# Binding a strand edge and a nonpolar patch on CheW

An exposed β-strand offers backbone hydrogen bonds, but water can satisfy those too. How could a small protein pair with such an edge while covering the nonpolar side chains beside it and accommodating the charges around them? That was the problem posed by this site on the chemotaxis protein CheW from Zooshikella.

The target sequence, possibly one domain of the protein, was: MDKQYLCFHLNGEYFVHSVSSIREVMPYLEPTPVPGSPDIVEGVLNIRGNVVSIISAQKLFNLNKSQTSVDSCIIIFDSQSDLYGLSVDAVDEIVTFNQSKMHVSEAENDLSKSPFIRGTVKHSKGLLIIVDFMNLLVIEQNTLRGG

The starting minibinder, 94 residues long, was: DRNFAALALFLIFKKYANRFYPGVQVSIDLSSEDGVYFELRRPVKDKDGDEVEVTVDLFFNFEDISNPALIEELFERFEEAMEELEEEKEEVEQ

A model of the two together, with the target as the first chain:
């Protein structure tokens, strides 16, 4: 069964996430920093009356370089109880592929250590890294509380 | 499915705006059960030199964006919104 994914860029790599949980895609706006927040949290934005935490995808995956440009975007995901934003280097295209073609991540490399990486798939533009951010609330709770 | 068609259209509109309307930023809001909102934005300096933002909103119901026969109409409405955005920019600049 083919599924649709939004492709976005982080540090020259291609990432894809299922389109079903995406609620908004907007141009990057610098979030308001929150004192005491974890490094992965850039700050908050007020989006139509809702205060939404904005997480840096680069920092979430330990990529350590942020290149804000005119192409930078924020993707808003619905995590059941709250909205969370993820800042990314660019959004690119919609990709369709069958989940059976996915190579499931093994835990032996640095990217496979992330709880959000589901696997990879070969595509004409290169290797696509499949991620699932449905548990963004878990990330913020664990990160904000220090464990 | 419905998010697929909406996001595909968003990427097309964003690419089109980047090519033919530099400086215009496009966002998409999928939170409504009735359809999809697009917001077209452009930062502009008014006559006093203060930066303000002009915006135009578009709404499409999900049935229309999923219908390939309507693609020309969707683009016509996008172009009308772009013309409106340019008129508002000129009014703000004088």
């Amino acid at each position: 069964m083919d599924k649709q994914y939004l492709c976005f860029h982080l540090n020259g790599e291609y990432f894809v996430h299922s389109v079903s949980s995406i609620r908004e895609v907007m141009p990057y706006l610098e979030p308001t920093p929150v004192p005491g927040s974890p490094d992965i949290v850039e700050g908050v934005l007020n989006i139509r009356g809702n205060v939404v935490s904005i997480i840096s995808a680069q920092k979430l995956f330990n990529l350590n370089k942020s290149q804000t440009s005119v192409d930078s975007c924020i993707i808003i995901f619905d995590s059941q109880s709250d909205l969370y934003g993820l800042s990314v280097d660019a959004v690119d295209e919609i990709v369709t592929f069958n989940q059976s073609k996915m190579h499931v991540s093994e835990a032996e490399n640095d990217l496979s250590k992330s709880p959000f990486i589901r696997g990879t798939v070969k595509h004409s533009k290169g290797l696509l890294i499949i991620v699932d951010f449905m548990n963004l609330l878990v990330i913020e709770q664990n990160t904000l509380r220090g464990g | 499915d419905r998010n697929f068609a909406a996001l595909a259209l968003f990427l097309i509109f964003k690419k089109y705006a980047n090519r033919f309307y530099p400086g215009v930023q496009v966002s998409i809001d999928l939170s409504s059960e009735d359809g999809v909102y697009f917001e077209l934005r452009r930062p502009v300096k008014d006559k006093d030199g203060d930066e303000v933002e002009v915006t135009v909103d578009l709404f499409f119901n999900f049935e229309d964006i999923s219908n390939p026969a309507l693609i020309e109409e969707l683009f016509e409405r996008f172009e009308e919104a772009m013309e409106e955005l340019e008129e508002e920019k000129e009014e703000v600049e004088q």

All structures and binding outcomes here were computed, and none was measured.

In the starting model, the binder's first helix lay across the target's Val19, Ile22 and Val91 through Ile94, while its first strand paired with the target's Arg23 and Val25. In each round, a script made several swaps in the parent sequence, meaning the best design so far.

## The paired strand and the first helix

The first round made Ser27→Phe, Asp29→His and Leu30→Trp in the binder, and the variant ranked far worse. It could not be placed reliably on CheW. In the parent, Ser27 had rested against the target's Met26, Asp29 had formed a salt bridge with its Arg48, and Leu30 had contacted its Ile22 and Arg23. Three bulky rings may have crowded the strand while also costing it a charge pair.

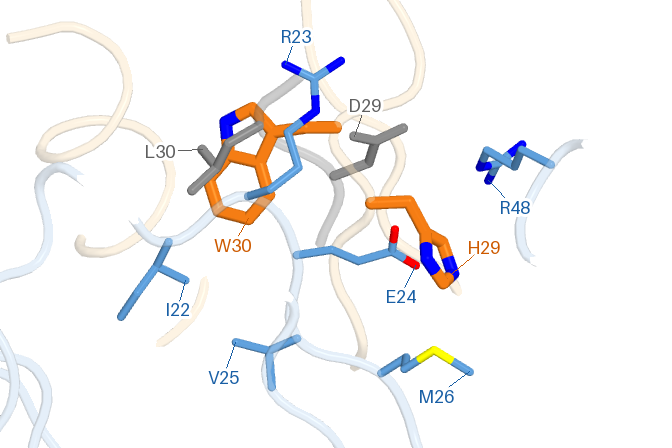
Binder swaps Leu30→Trp and Asp29→His near target Ile22, Arg23, Glu24 and Arg48, with old side chains gray, new ones orange and target residues blue. Each close-up shows one of several predicted models, with close polar atoms joined by dashes; the text counts only contacts that most of the models share.

Next came Phe4→Gly, Ala8→Asp and Lys15→Arg, which together ranked better and gave a new parent sequence. Phe4 had leaned on the target's Gln4 and Ile94, which glycine only grazed. Asp8, like the alanine before it, scarcely reached Ile94. Arg15 hydrogen-bonded to the backbone of the target's Asp92, where lysine had made no lasting contact, and the binder's Asp1 settled against the target's Val19. Either the new bond or the removal of a large ring could have helped.

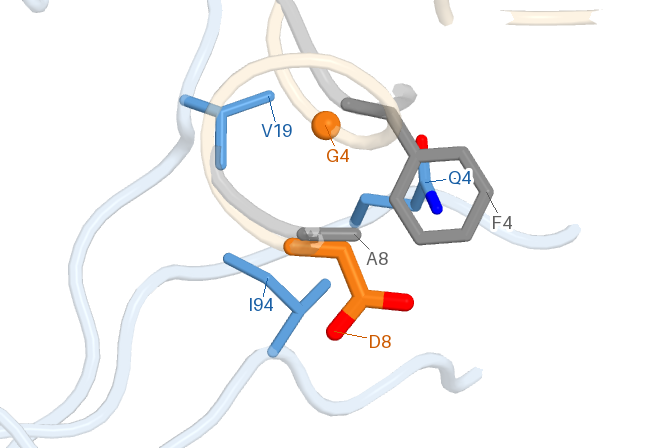
Binder swaps Phe4→Gly and Ala8→Asp beside target Gln4, Val19 and Ile94.

With Gly4→Val, Ile28→Phe and Leu30→Asp, the design ranked far worse, leaving no trustworthy complex to inspect. Ile28 and Leu30 had made the backbone hydrogen bonds to the target's Val25 and Arg23. Aspartate favors strands poorly and would put a charge against the target's nonpolar Ile22, which was one plausible cost.

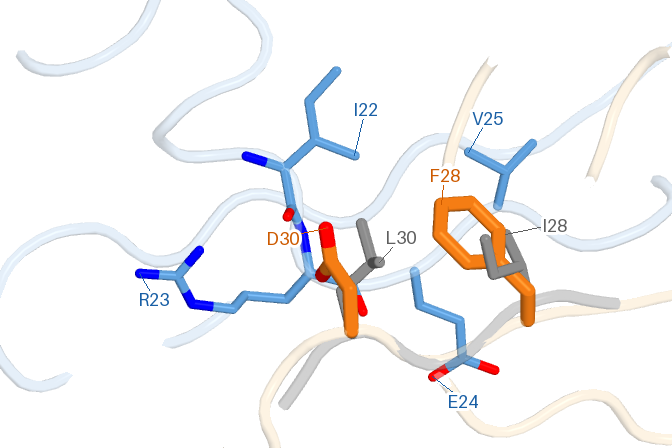
Binder swaps Ile28→Phe and Leu30→Asp, laid onto the parent's pose, along target Ile22, Arg23, Glu24 and Val25.

## The N-terminus and the helix face

Asp1→Asn, Leu7→Asn and Asp8→Lys also ranked far worse than the parent. Leu7 had nestled among the target's Val19, Ile22 and Ile94, whereas the other two positions lay at the margins. The variant's placement was uncertain, but an amide among those hydrocarbon side chains would probably lose water without finding new partners.

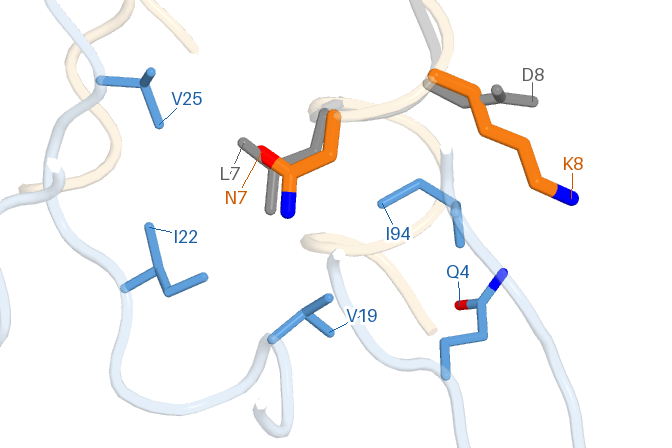
Binder swaps Leu7→Asn and Asp8→Lys, laid onto the parent's pose, near target Val19, Ile22 and Ile94.

Round five combined Asp1→Ile, Gly4→Pro, Ala5→Leu and Leu30→Ala, and ranked far worse. No dependable binding arrangement emerged. Proline might have disturbed the start of the helix, near the target's Gln4 and Val19, while alanine lacked the reach that Leu30 had used to cover the target's Ile22.

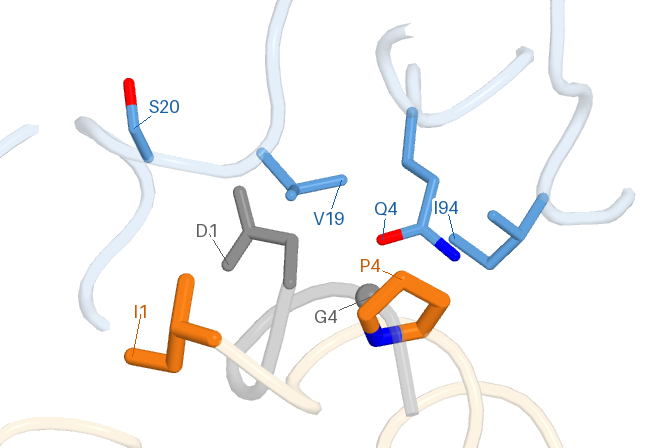
Binder swaps Asp1→Ile and Gly4→Pro near target Gln4, Val19, Ser20 and Ile94.

The set of Asn3→Ala, Ala5→Asn, Leu11→Val and Gln25→Phe ranked worse. Ala3 still touched the target's Val19 but could not reproduce asparagine's hydrogen bonds to the Val19 and Ser20 backbone. Leu11 had spanned the target's Val91 through Ile94, while the shorter valine reached only Asp92 and Glu93. Binder positions 5 and 25 kept their neighbors, the target's Gln4 and Pro27. The binder's Ser31 gained contact with Arg23 as its Asp1 left Val19. The losses at positions 3 and 11 seemed the likeliest explanation.

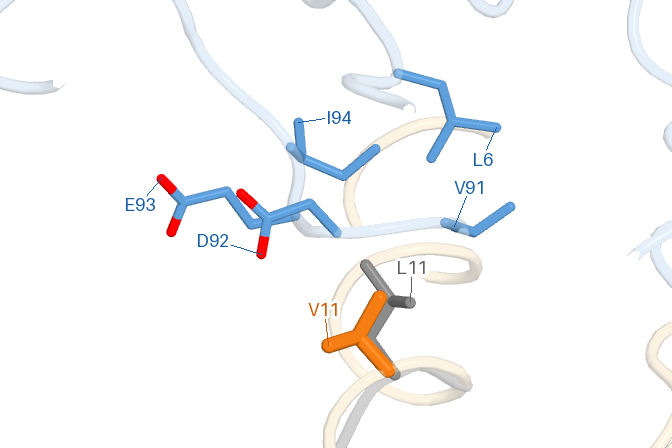
Binder swap Leu11→Val against target Leu6, Val91, Asp92, Glu93 and Ile94.

When Asn3→Asp, Leu7→Gln and Ile28→Val came together, the result ranked far worse, with no credible fit to CheW. Aspartate lacks the side-chain hydrogen-bond donor that Asn3 had offered the target's backbone. Glutamine brought polarity into Leu7's nonpolar surroundings, and valine offered less surface to the target's Val25. Any of these could have mattered.

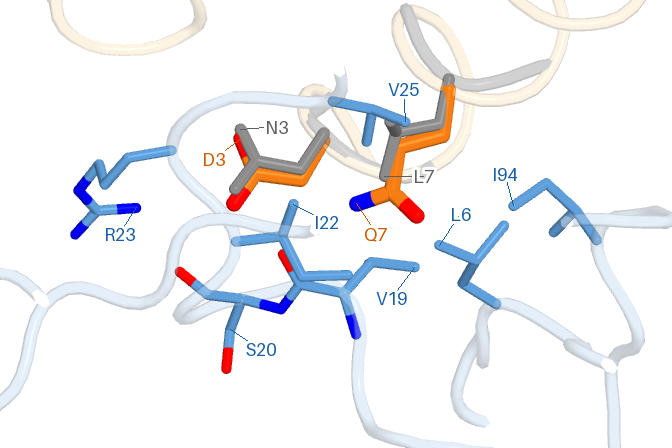
Binder swaps Leu7→Gln and Asn3→Asp, laid onto the parent's pose, near target Val19, Ser20, Ile22 and Ile94.

## Along the helix and across to the strand

Round eight introduced Phe10→Tyr, Ile12→Thr, Asn18→Lys and Glu76→Arg. It ranked better, and all four swaps were carried forward. Tyr10 kept phenylalanine's contact with the target's Val25, and positions 12 and 76 had no steady target contact before or after. Lys18 formed a salt bridge with the target's Asp71, where asparagine had found no partner. That long, positive side chain offered the most visible explanation, though it was never tested alone.

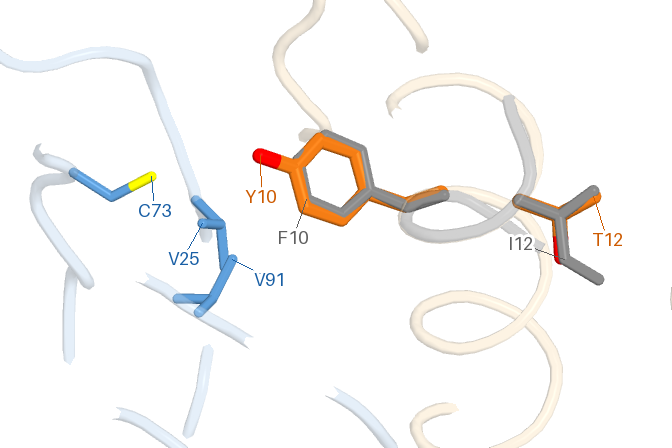
Binder swaps Phe10→Tyr and Ile12→Thr, with target Val25, Cys73 and Val91.

Tyr10→Phe, Leu11→Lys and Val26→Ala produced a design that ranked far worse and had no well-defined position on the target. Phenylalanine had already worked at position 10, and the binder's Val26 had only brushed the target's Pro27. Suspicion therefore fell on Lys11: despite the target's acidic Asp92 and Glu93 nearby, a charge probably suited the space beside Val91 and Ile94 poorly.

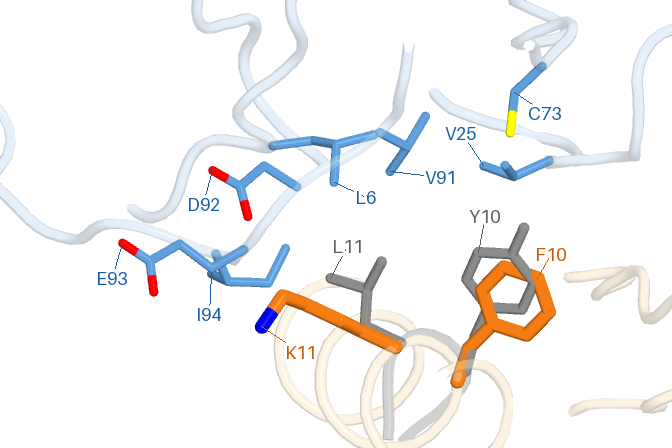
Binder swaps Leu11→Lys and Tyr10→Phe near target Val25, Val91, Asp92, Glu93 and Ile94.

The variant with Asp1→Glu, Gly4→Ser and Leu7→Met ranked far worse. Glu1 just skimmed the target's Gln4, while Ser4 hydrogen-bonded to it. Met7 kept leucine's neighbors and added the target's Leu6 and Val25, and the binder's Ser31 met Arg23. However, the binder's Asn3 lost its packing on Val19 and its bonds to the Val19 and Ser20 backbone. The larger side chains may have displaced the helix tip, so the added contacts came at a price.

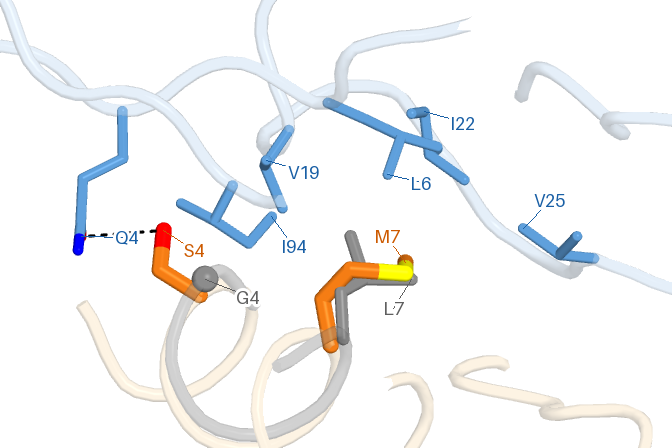
Binder swaps Leu7→Met and Gly4→Ser among target Gln4, Leu6, Val19, Ile22, Val25 and Ile94.

Leu7→Glu, Leu11→Met and Asp29→Thr likewise ranked far worse, and the modelled arrangement was unreliable. Glutamate would have put a charge among the target's Val19, Ile22 and Ile94, and methionine changed the shape lying over its Val91 through Ile94. Threonine relieved the like-charge approach to the target's Glu24 but gave up the means to form a salt bridge with its Arg48.

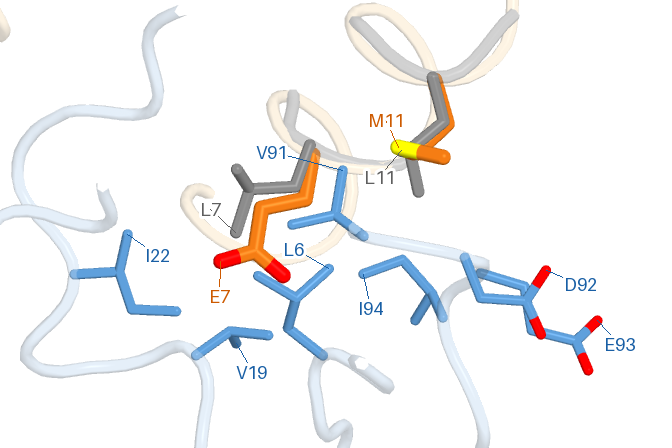
Binder swaps Leu11→Met and Leu7→Glu, laid onto the parent's pose, near target Val19, Ile22, Val91 and Ile94.

A design carrying Asp1→Asn, Leu11→Ile and Ile28→Phe ranked far worse. Asn1 stayed peripheral, and Ile11 touched the same target residues as leucine. Phe28 kept the backbone bond to the target's Val25 and added contact with its Glu24, while the binder's Arg15 gained a salt bridge with Asp92. The visible loss was between the binder's Leu30 and the target's Ile22. These contacts did not readily explain so large a drop.

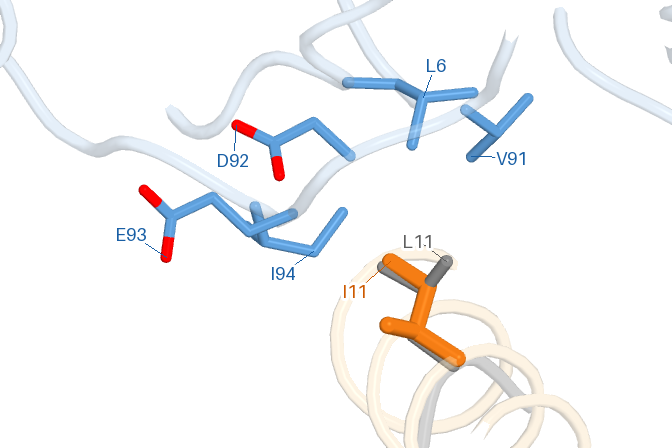
Binder swap Leu11→Ile against target Leu6, Val91, Asp92, Glu93 and Ile94.

Round thirteen, with Leu7→Met, Lys18→Glu and Ile28→Lys, ranked far worse. It yielded no convincing complex. Glu18 would be expected to repel the target's Asp71, which lysine had attracted. Lys28 put a charged group where isoleucine had covered the target's Val25, and Met7 again altered the shape facing its Val19 and Ile22.

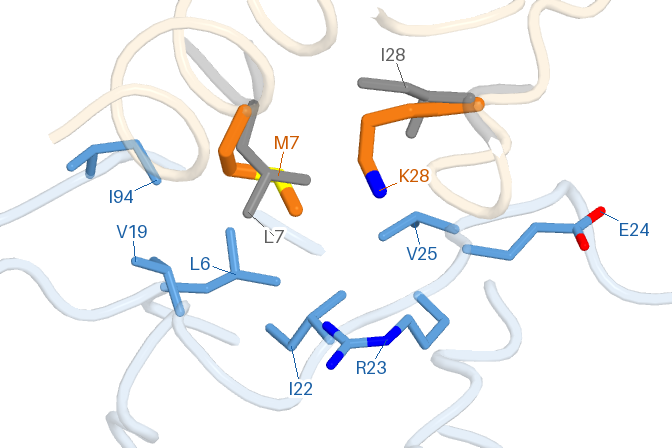
Binder swaps Leu7→Met and Ile28→Lys, laid onto the parent's pose, near target Val19, Ile22, Val25 and Ile94.

## The rim and the center

After Asp8→Leu, Gln25→Tyr and Ile28→Met, the design ranked worse. Leu8 made fuller contact with the target's Ile94, and Tyr25 stayed on its Pro27. Met28 preserved the backbone bond to the target's Val25 but lost isoleucine's packing there. The binder's Leu30 also came off Ile22, as it had with Phe28, suggesting that isoleucine's shape helped seat the neighboring strand residues.

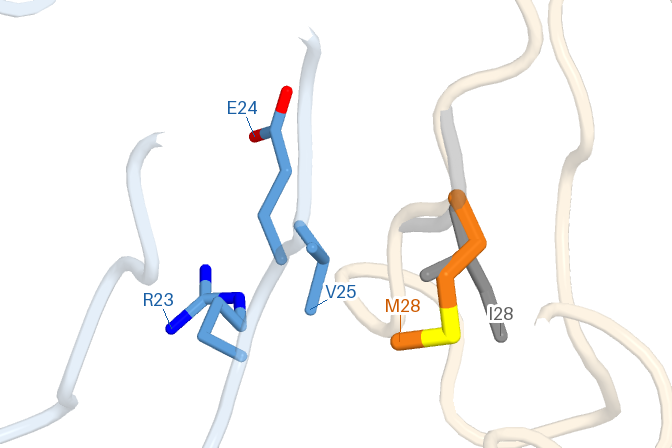
Binder swap Ile28→Met beside target Arg23, Glu24 and Val25.

Asp1→Ser, Arg19→Glu and Val26→Ile ranked better, and this variant became the parent sequence. Asp1 had been only loosely near the target, whereas Ser1 hydrogen-bonded to the target's Gln4 through both backbone and side chain. The binder's position 19 remained out of steady contact, and its Ile26 lightly touched the target's Val25 and Pro27. A better-anchored N-terminus was a reasonable inference, although the three swaps shared the credit.

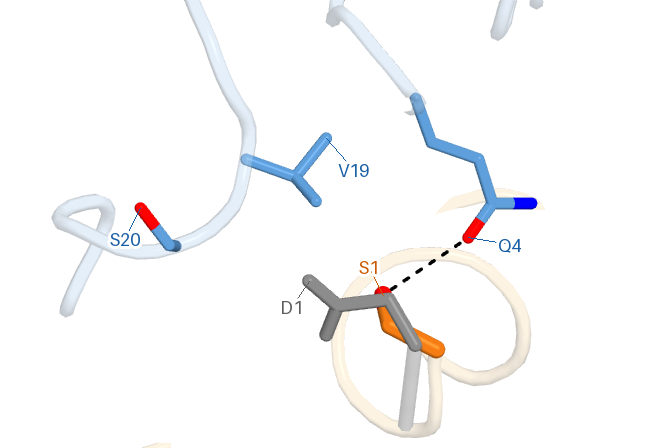
Binder swap Asp1→Ser near target Gln4, Val19 and Ser20.

Leu7→His, Leu11→Pro and Asp29→Asn ranked far worse than that parent, and their placement on CheW was unresolved. Histidine brought a polar ring to the target's Val19, Ile22 and Ile94. Proline probably disrupted the helix where Leu11 had lain, and asparagine removed the charge that had paired with the target's Arg48.

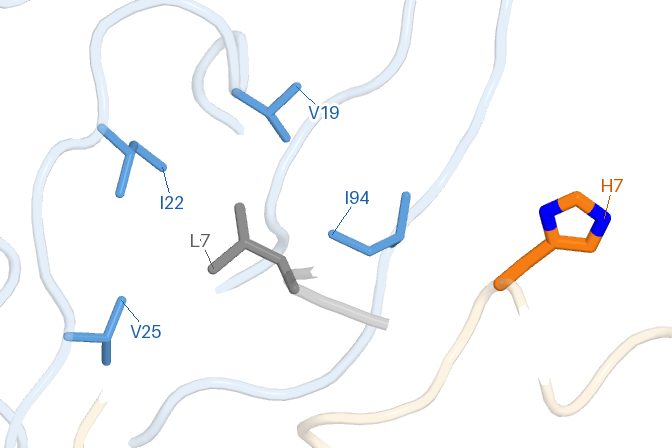
Binder swap Leu7→His, laid onto the parent's pose, among target Val19, Ile22, Val25 and Ile94.

## The whole interface

The best design came from round fifteen and retained the swaps of rounds two and eight. It ranked far better than the start, with a confidently predicted interface.

Its sequence was: SRNGAALDLYLTFKRYAKEFYPGVQISIDLSSEDGVYFELRRPVKDKDGDEVEVTVDLFFNFEDISNPALIEELFRRFEEAMEELEEEKEEVEQ

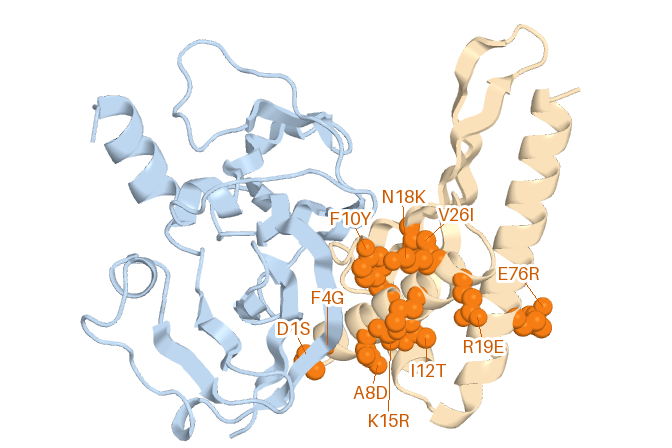
The final complex, with the target pale blue, the binder pale orange and side chains that differ from the start as orange spheres.

The predictions favored a closely fitted nonpolar center: binder Leu7 against the target's Val19, Ile22 and Ile94, Leu11 across its Val91 through Ile94, and an aromatic ring at position 10 on its Val25. On the strand, they favored binder Ile28 and Leu30, which combined packing with backbone pairing to the target's Val25 and Arg23. Around this center, the preferred binder had a tiny residue at position 4 and polar groups with specific target partners: Ser1 with Gln4, Asn3 with the Val19 backbone, Lys18 with Asp71, and Asp29 with Arg48.

Because swaps always came in groups, each preference remained an inference. The predictions argued against polar or charged side chains at binder positions 7, 11, 28 and 30, proline in the helix, and removal of either salt bridge. Even nonpolar replacements at those four positions appeared only in designs that ranked worse, so the models favored keeping their exact shapes while adding polar contacts at the rim.